Designing a minibinder for methylated-DNA--[protein]-cysteine S-methyltransferase

How can a small helical protein grip a surface where flexible positive side chains lie among aromatic rings and polar groups? Burying a polar group costs it its water, so a binder must supply replacement partners while matching the shape. That is the problem at this site on methylated-DNA--[protein]-cysteine S-methyltransferase, a DNA repair protein.

Target sequence: MDNMKGTDFQIKVWKELERIPVGETRTYKEIAEAIGCPKSYRAVANACSANPNPIVIPCHRVVRSNGALGGYSGVGGVVKKREILESEGVILANLQHH

Starting binder: QFIKARIEALSEEEANLMYLIVDAVGGNPDTISKAELRTRIQSFINTFSEEIGKKYNITLEEARIALRIADAL

The two are predicted to dock like this:
């Protein structure tokens, strides 16, 4: 994945996503903090949706801070994101009011 | 020059919007100059469509607010 094409910000986000182990999640805010732009979580969410290779770059492992899934740009949308996370052993909280 | 540090000094809502617009215009907050950012935001506003707004999760009004913030940075 060394020849990813995207903005410098997008690439920072995608490289950080690659660090998330199977069975774990991070929030968009945690990713923003990890890349040195702690107030950038809307832009992080946009970068996640622009992910060029959702098979390899695990954007499905990023969720909202309240435990809600957020979006997924891979084939199958949010339903597929949930399925992948469950297959990885993640225990998803019930959706909260938002 | 030090756009990222200036963005981080804004309120959380304003900073979040500025990061959103910087990425939408293809900028790097670590390196983009104030002048270049302003120019790119103006161009984004001039060519704005509902399709582009959906793509980047930004409204035309938010882009206009971002331009005013960029002028003040």
């Amino acid at each position: 994945m060394d020849n990813m094409k995207g903005t410098d910000f997008q690439i920072k986000v995608w490289k950080e996503l690659e660090r998330i182990p199977v069975g774990e999640t991070r929030t968009y805010k945690e990713i923003a903090e990890a890349i040195g732009c702690p107030k950038s979580y809307r832009a992080v969410a946009n970068a996640c949706s622009a992910n060029p290779n959702p098979i390899v770059i695990p954007c499905h492992r990023v969720v909202r801070s309240n435990g809600a899934l957020g979006g997924y740009s891979g084939v199958g949308g949010v339903v597929k994101k949930r399925e992948i996370l469950e297959s990885e052993g993640v225990i998803l909280a019930n959706l909260q009011h938002h | 020059q030090f756009i990222k540090a200036r963005i981080e000094a804004l309120s959380e809502e304003e900073a979040n919007l500025m990061y959103l617009i910087v990425d939408a215009v293809g900028g790097n907050p670590d390196t983009i100059s104030k002048a270049e950012l302003r120019t790119r935001i103006q161009s984004f506003i001039n060519t704005f469509s509902e399709e582009i707004g959906k793509k980047y999760n930004i409204t035309l009004e938010e882009a206009r607010i971002a331009l005013r913030i960029a002028d003040a940075l």

All structures and binding effects here are model predictions, not experimental findings. Each variant is compared with the parent sequence, the best design so far, which stays in place unless a change is carried forward. Residues belong to the binder unless marked as the target's.

1. Problem: What follows from L10→P in a loop, N16→L in helix 2 and E62→Q in helix 5? Solution: A large predicted loss, with no reliable pose. In the parent, the L10 backbone hydrogen-bonds to target K39, N16 to target Y41 and R42, and E62 forms a salt bridge with target R42. Proline lacks a backbone NH, leucine a polar tip and glutamine a charge, so any could contribute.

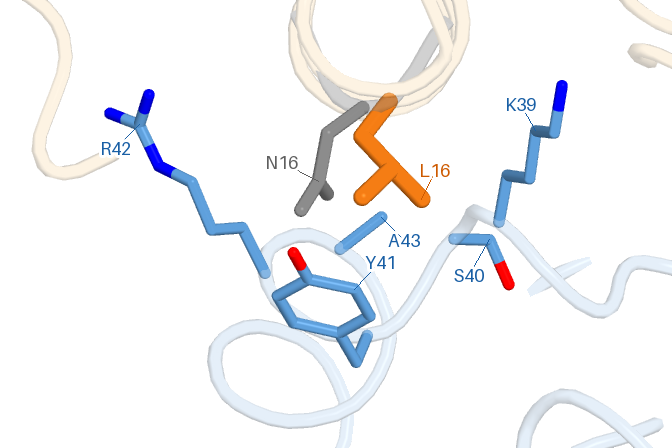
N16→L overlaid on the parent's pose near target K39 to A43, with the old side chain gray, the new orange and target residues blue. These views use one predicted model apiece and draw its polar contacts as dashes; the text goes by what most predictions agree on, which may be fewer bonds.

2. Problem: How does E8→Y in helix 1 fare with N16→Y and Y19→I in helix 2? Solution: The variant ranks far lower and cannot be placed confidently. Parent E8 lies against target P38 and K39, and Y19 against target C37, K39 and S40. Added rings may crowd the site while isoleucine underfills it, but these effects are not separated.

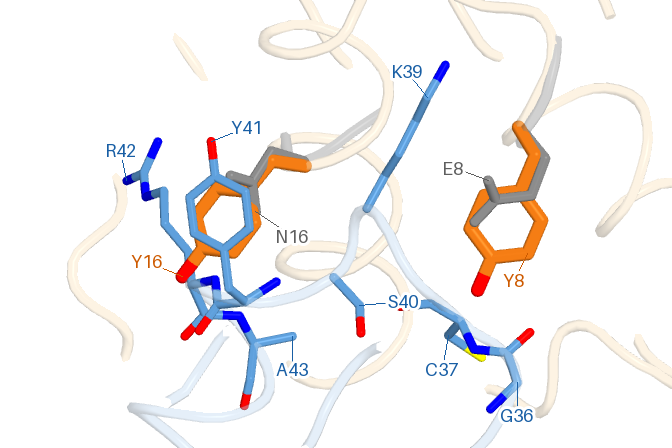
N16→Y and E8→Y overlaid on the parent's pose near target G36, C37 and K39 to A43.

3. Problem: What does Y19→T do alone? Solution: It is predicted to weaken binding, and the pose becomes uncertain. Short, branched threonine probably cannot replace the ring's broad contact with target C37, K39 and S40.

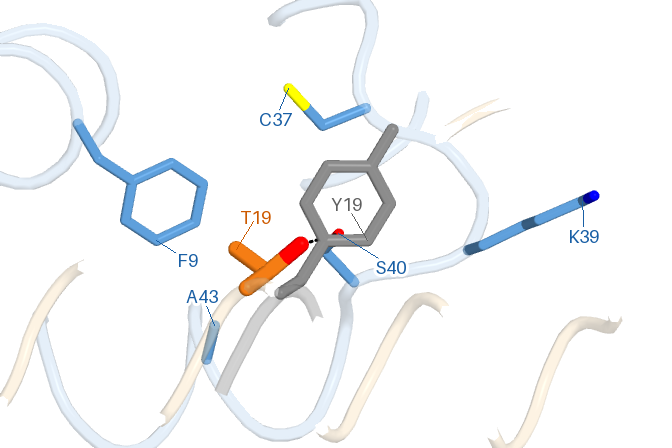
Y19→T with target F9, C37, K39, S40 and A43.

4. Problem: What happens with E12→D in helix 2 and E50→S in helix 4? Solution: The modelled interface deteriorates, leaving no dependable pose. Parent E12 hydrogen-bonds to and rests against target Y41, whereas E50 has no stable target contact. Shortening E12 is the likelier cause, though this pair cannot establish that.

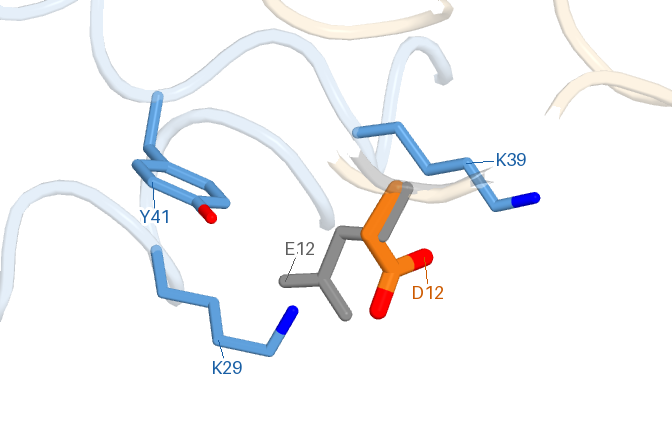
E12→D overlaid on the parent's pose near target K29, K39 and Y41.

5. Problem: What comes of K4→P and E8→Q in helix 1, with A15→G in helix 2? Solution: The ranking is essentially unchanged. Position 4 loses its hydrogen bond to the target G36 backbone, Q8 keeps only a backbone-mediated bond to target K39, and G15 hardly reaches that lysine. New bonds from N16 to the target K39 backbone may compensate.

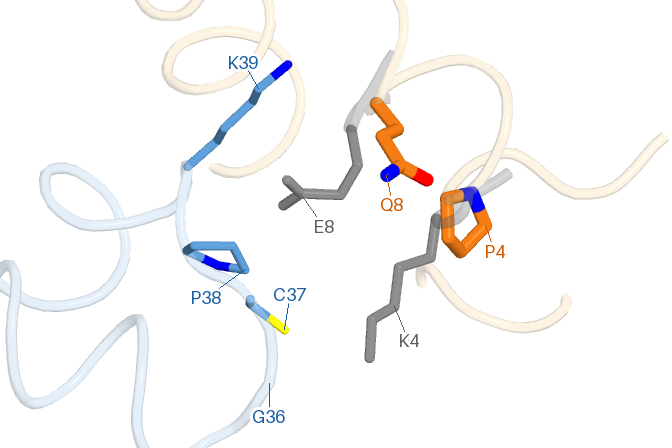
E8→Q and K4→P with target G36 to K39.

6. Problem: What is the effect of D23→T in helix 2? Solution: A predicted loss, without a trustworthy pose. Aspartate hydrogen-bonds to target T7 and lies against target F9; threonine's neutral hydroxyl may substitute poorly for the carboxylate.

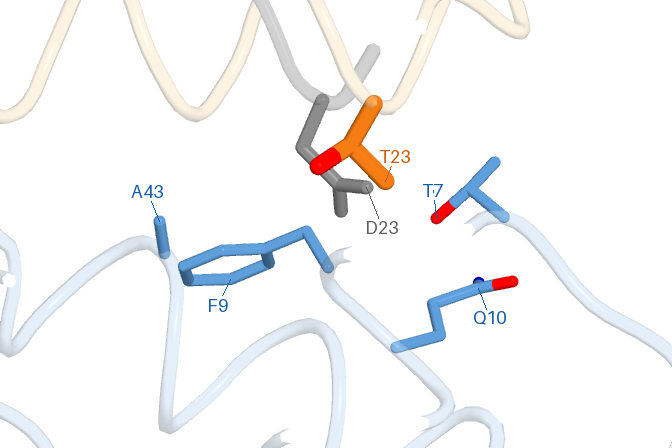
D23→T with target T7, F9, Q10 and A43.

7. Problem: How does E12→D fare by itself? Solution: It ranks lower, with no clear pose, so the loss in variant 4 does not require E50→S. Aspartate keeps the charge but is a methylene shorter, probably reaching target Y41 less well.

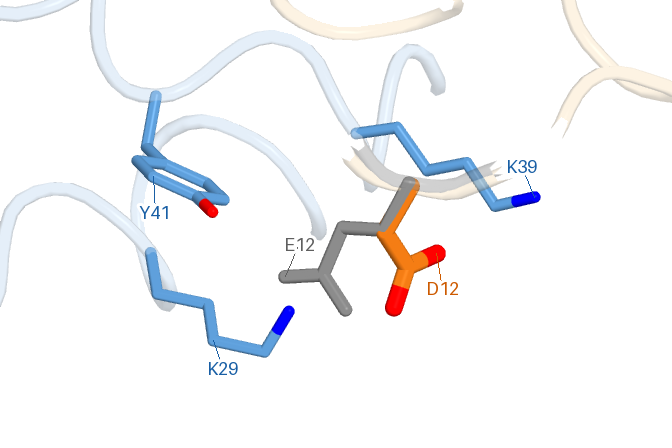
E12→D overlaid on the parent's pose near target K29, K39 and Y41.

8. Problem: What does D30→E do in its loop? Solution: Predicted binding stays about level. Either acid forms a salt bridge with target K12, suggesting tolerance for length here, although N28 stops resting against target D8.

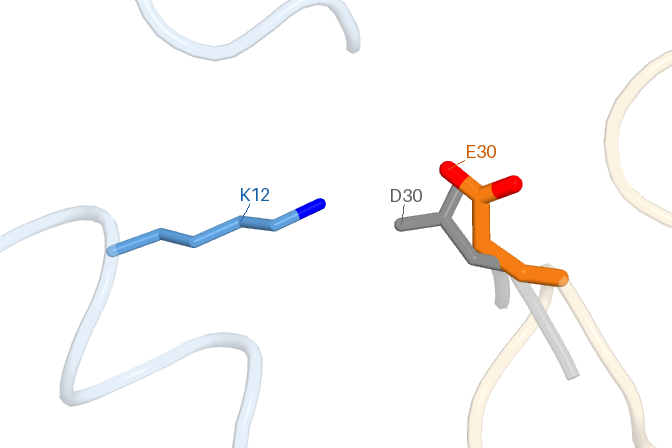
D30→E with target K12.

9. Problem: What follows from the loop change N57→R? Solution: A predicted gain, which is carried forward. The backbone bond to target R42 persists, and the longer side chain now lies against target N46, plausibly helping. Elsewhere, N16 gains bonds to the target K39 backbone, E8 loses its bond to that backbone, and D23 settles against target T7.

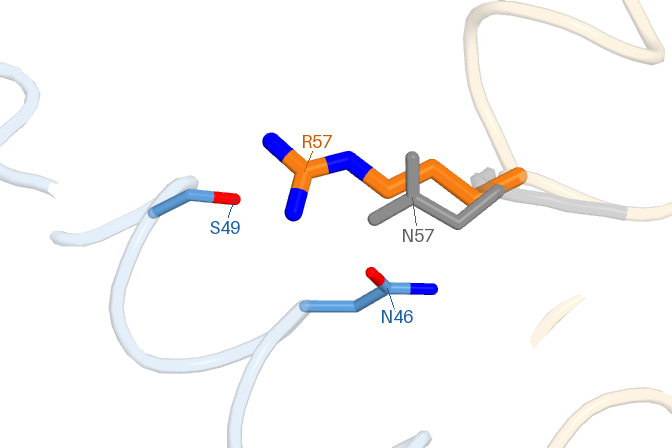
N57→R with target N46 and S49.

10. Problem: How does E12→D fare alongside R57? Solution: The variant ranks far lower and lacks a convincing pose. Arginine evidently does not make up for the shorter acid, again suggesting that reach toward target Y41 matters.

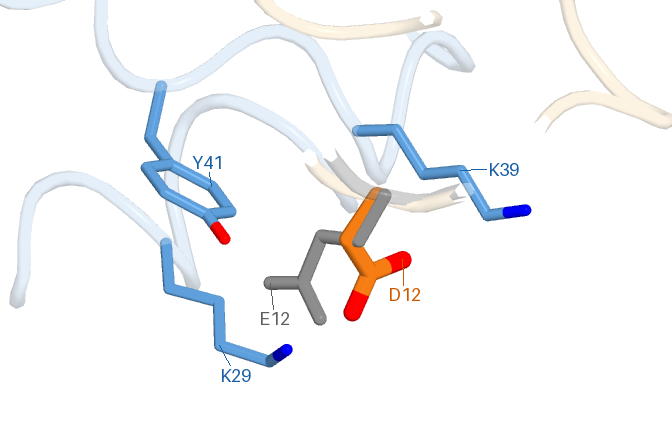
E12→D overlaid on the parent's pose near target K29, K39 and Y41.

11. Problem: What about the loop changes S11→Q and R57→Q? Solution: There is no appreciable predicted change. Q57 preserves the contacts with target R42 and N46, suggesting that length matters more than charge. Position 11 loses a marginal contact with target K39, and D23 no longer rests against target T7.

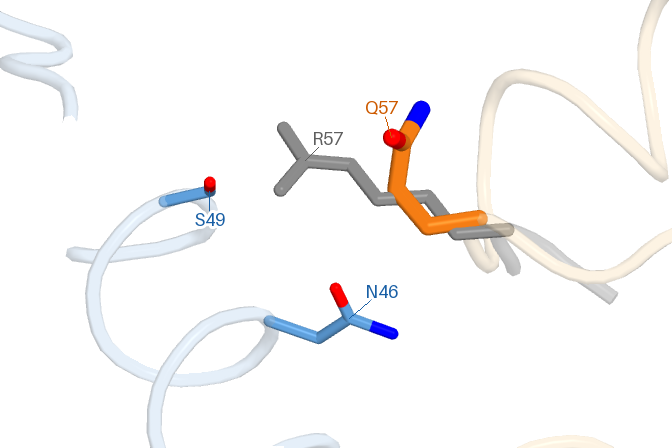
R57→Q with target N46 and S49.

12. Problem: What results from L10→M and E12→D, plus L20→F in helix 2? Solution: The modelled interface deteriorates sharply, and no pose is reliable. Parent L10 bonds to target K39 through its backbone, and L20 fits against target R42 and A43. Phenylalanine might crowd them, but E12→D alone already gives a large loss, so the other changes cannot be judged.

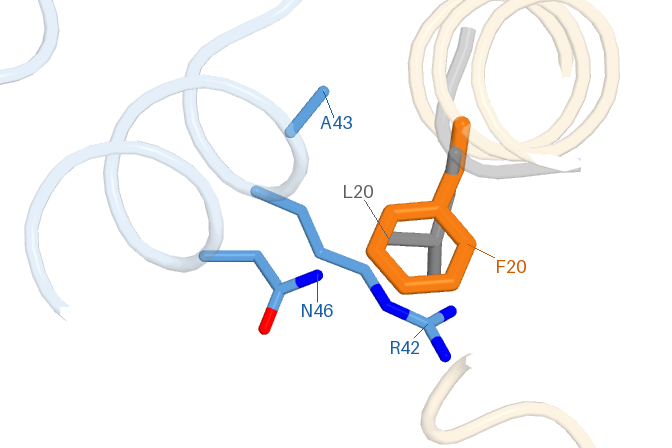
L20→F with target R42, A43 and N46.

13. Problem: What does A15→W do? Solution: It is predicted to weaken binding greatly, leaving the placement uncertain. Alanine's methyl sits against target K39. Since glycine is tolerated in variant 5, the likely trouble is too little room for an indole.

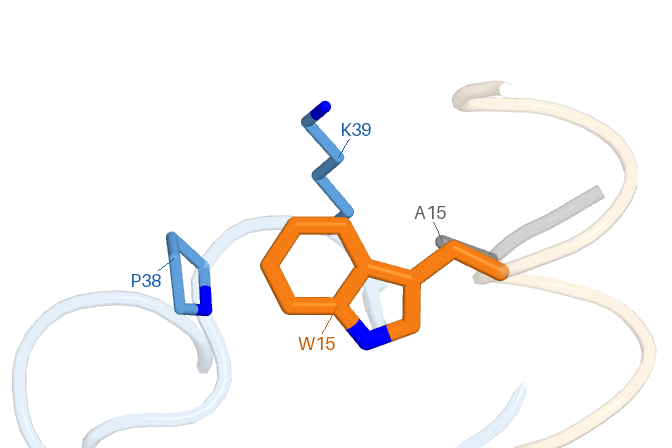
A15→W with target P38 and K39.

14. Problem: How do N16→D and D23→R fare together? Solution: They give a large predicted loss and no settled pose. Parent N16 bonds to the backbone of target K39, Y41 and R42, and aspartate lacks its side-chain hydrogen donor. Arginine reverses the charge beside target T7 and F9 and adds bulk. Either change could be responsible.

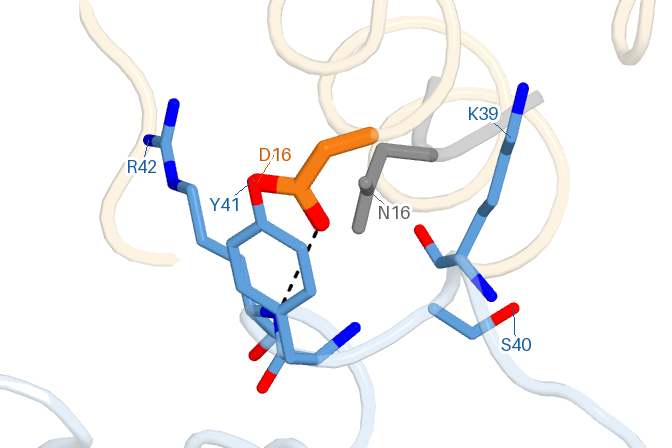
N16→D with target K39 to R42.

15. Problem: What comes of E8→A and D30→E, with Y56→W in helix 4? Solution: The variant ranks higher, and all three changes are carried forward. A8 and W56 keep their backbone bonds to target K39 and N46, respectively. Yet position 8 loses its packing, E30 only grazes target K12, and N16 loses its bond to the target Y41 side chain. The contacts do not explain the gain, and no single change can be credited.

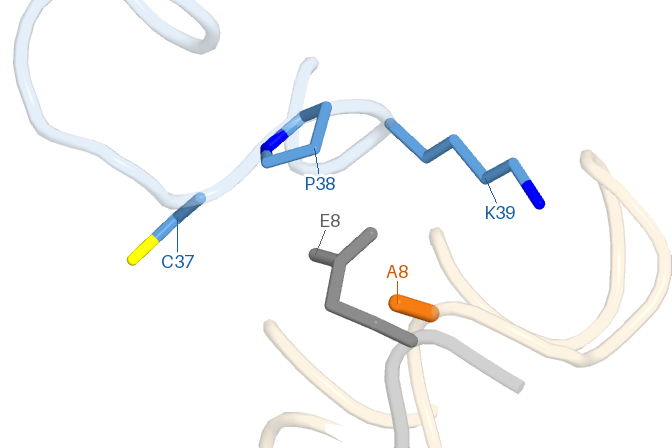
E8→A with target C37, P38 and K39.

16. Problem: What happens with the loop changes L10→F and F48→Y? Solution: The modelled interface improves, and both are carried forward. F10 retains the backbone bond to target K39, while neither residue at 48 steadily contacts the target. An effect within the binder is possible, but the contacts offer no explanation.

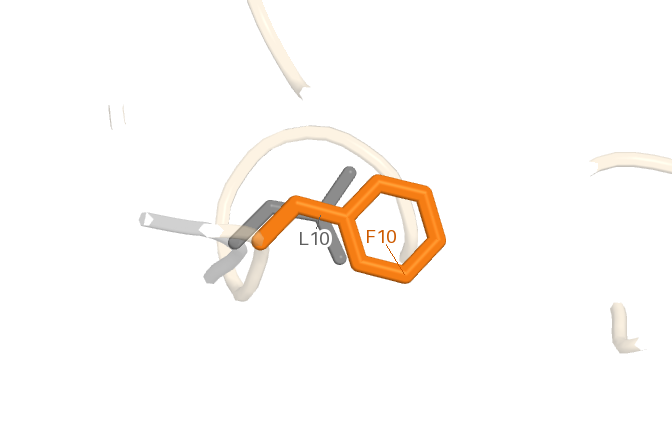
L10→F, with no target residue close enough to draw.

17. Problem: What does N16→W do? Solution: It ranks far lower, with no credible pose. Asparagine nestles against target K39 through R42, hydrogen-bonding to their backbone. Every replacement tried accompanies a large predicted loss, suggesting that both its size and its amide matter, though only tryptophan is tested alone.

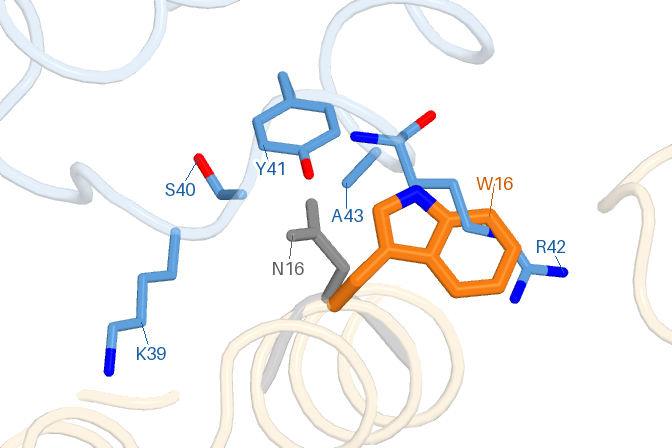
N16→W overlaid on the parent's pose near target K39 to A43.

Variant 16 is the best design overall. It carries E8→A, L10→F, D30→E, F48→Y, Y56→W and N57→R, ranks far higher than the start, and has a confidently predicted interface.

Final binder: QFIKARIAAFSEEEANLMYLIVDAVGGNPETISKAELRTRIQSFINTYSEEIGKKWRITLEEARIALRIADAL

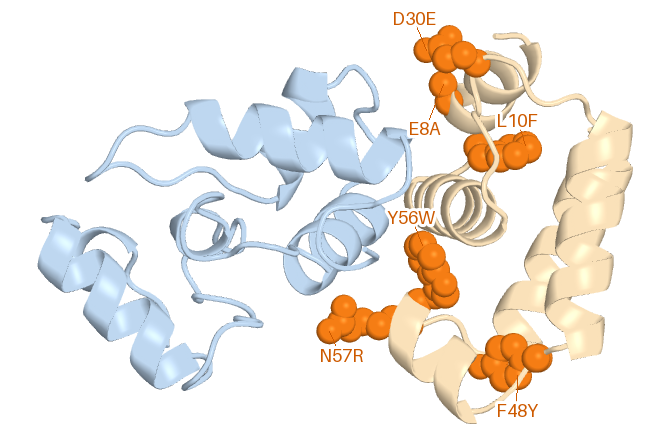
The final complex, with the target pale blue, the binder pale orange and side chains that differ from the start as orange spheres.

The predictions favor a binder whose helix 2 fits closely along target C37 to A43. They favor a small amide at 16 for the target backbone, glutamate at 12 to reach target Y41, a small residue at 15, tyrosine's broad ring at 19 and aspartate at 23 beside target T7 and F9. L20 against target R42, A43 and N46, and the E62 salt bridge to target R42, persist, though neither is tested alone.

Positions 8, 10 and 57 bond through their backbones and allow more variety, with a long polar side chain favored at 57. The predictions argue against shortening 12 or 19, adding bulk at 15 or 16, and giving up the carboxylate at 23.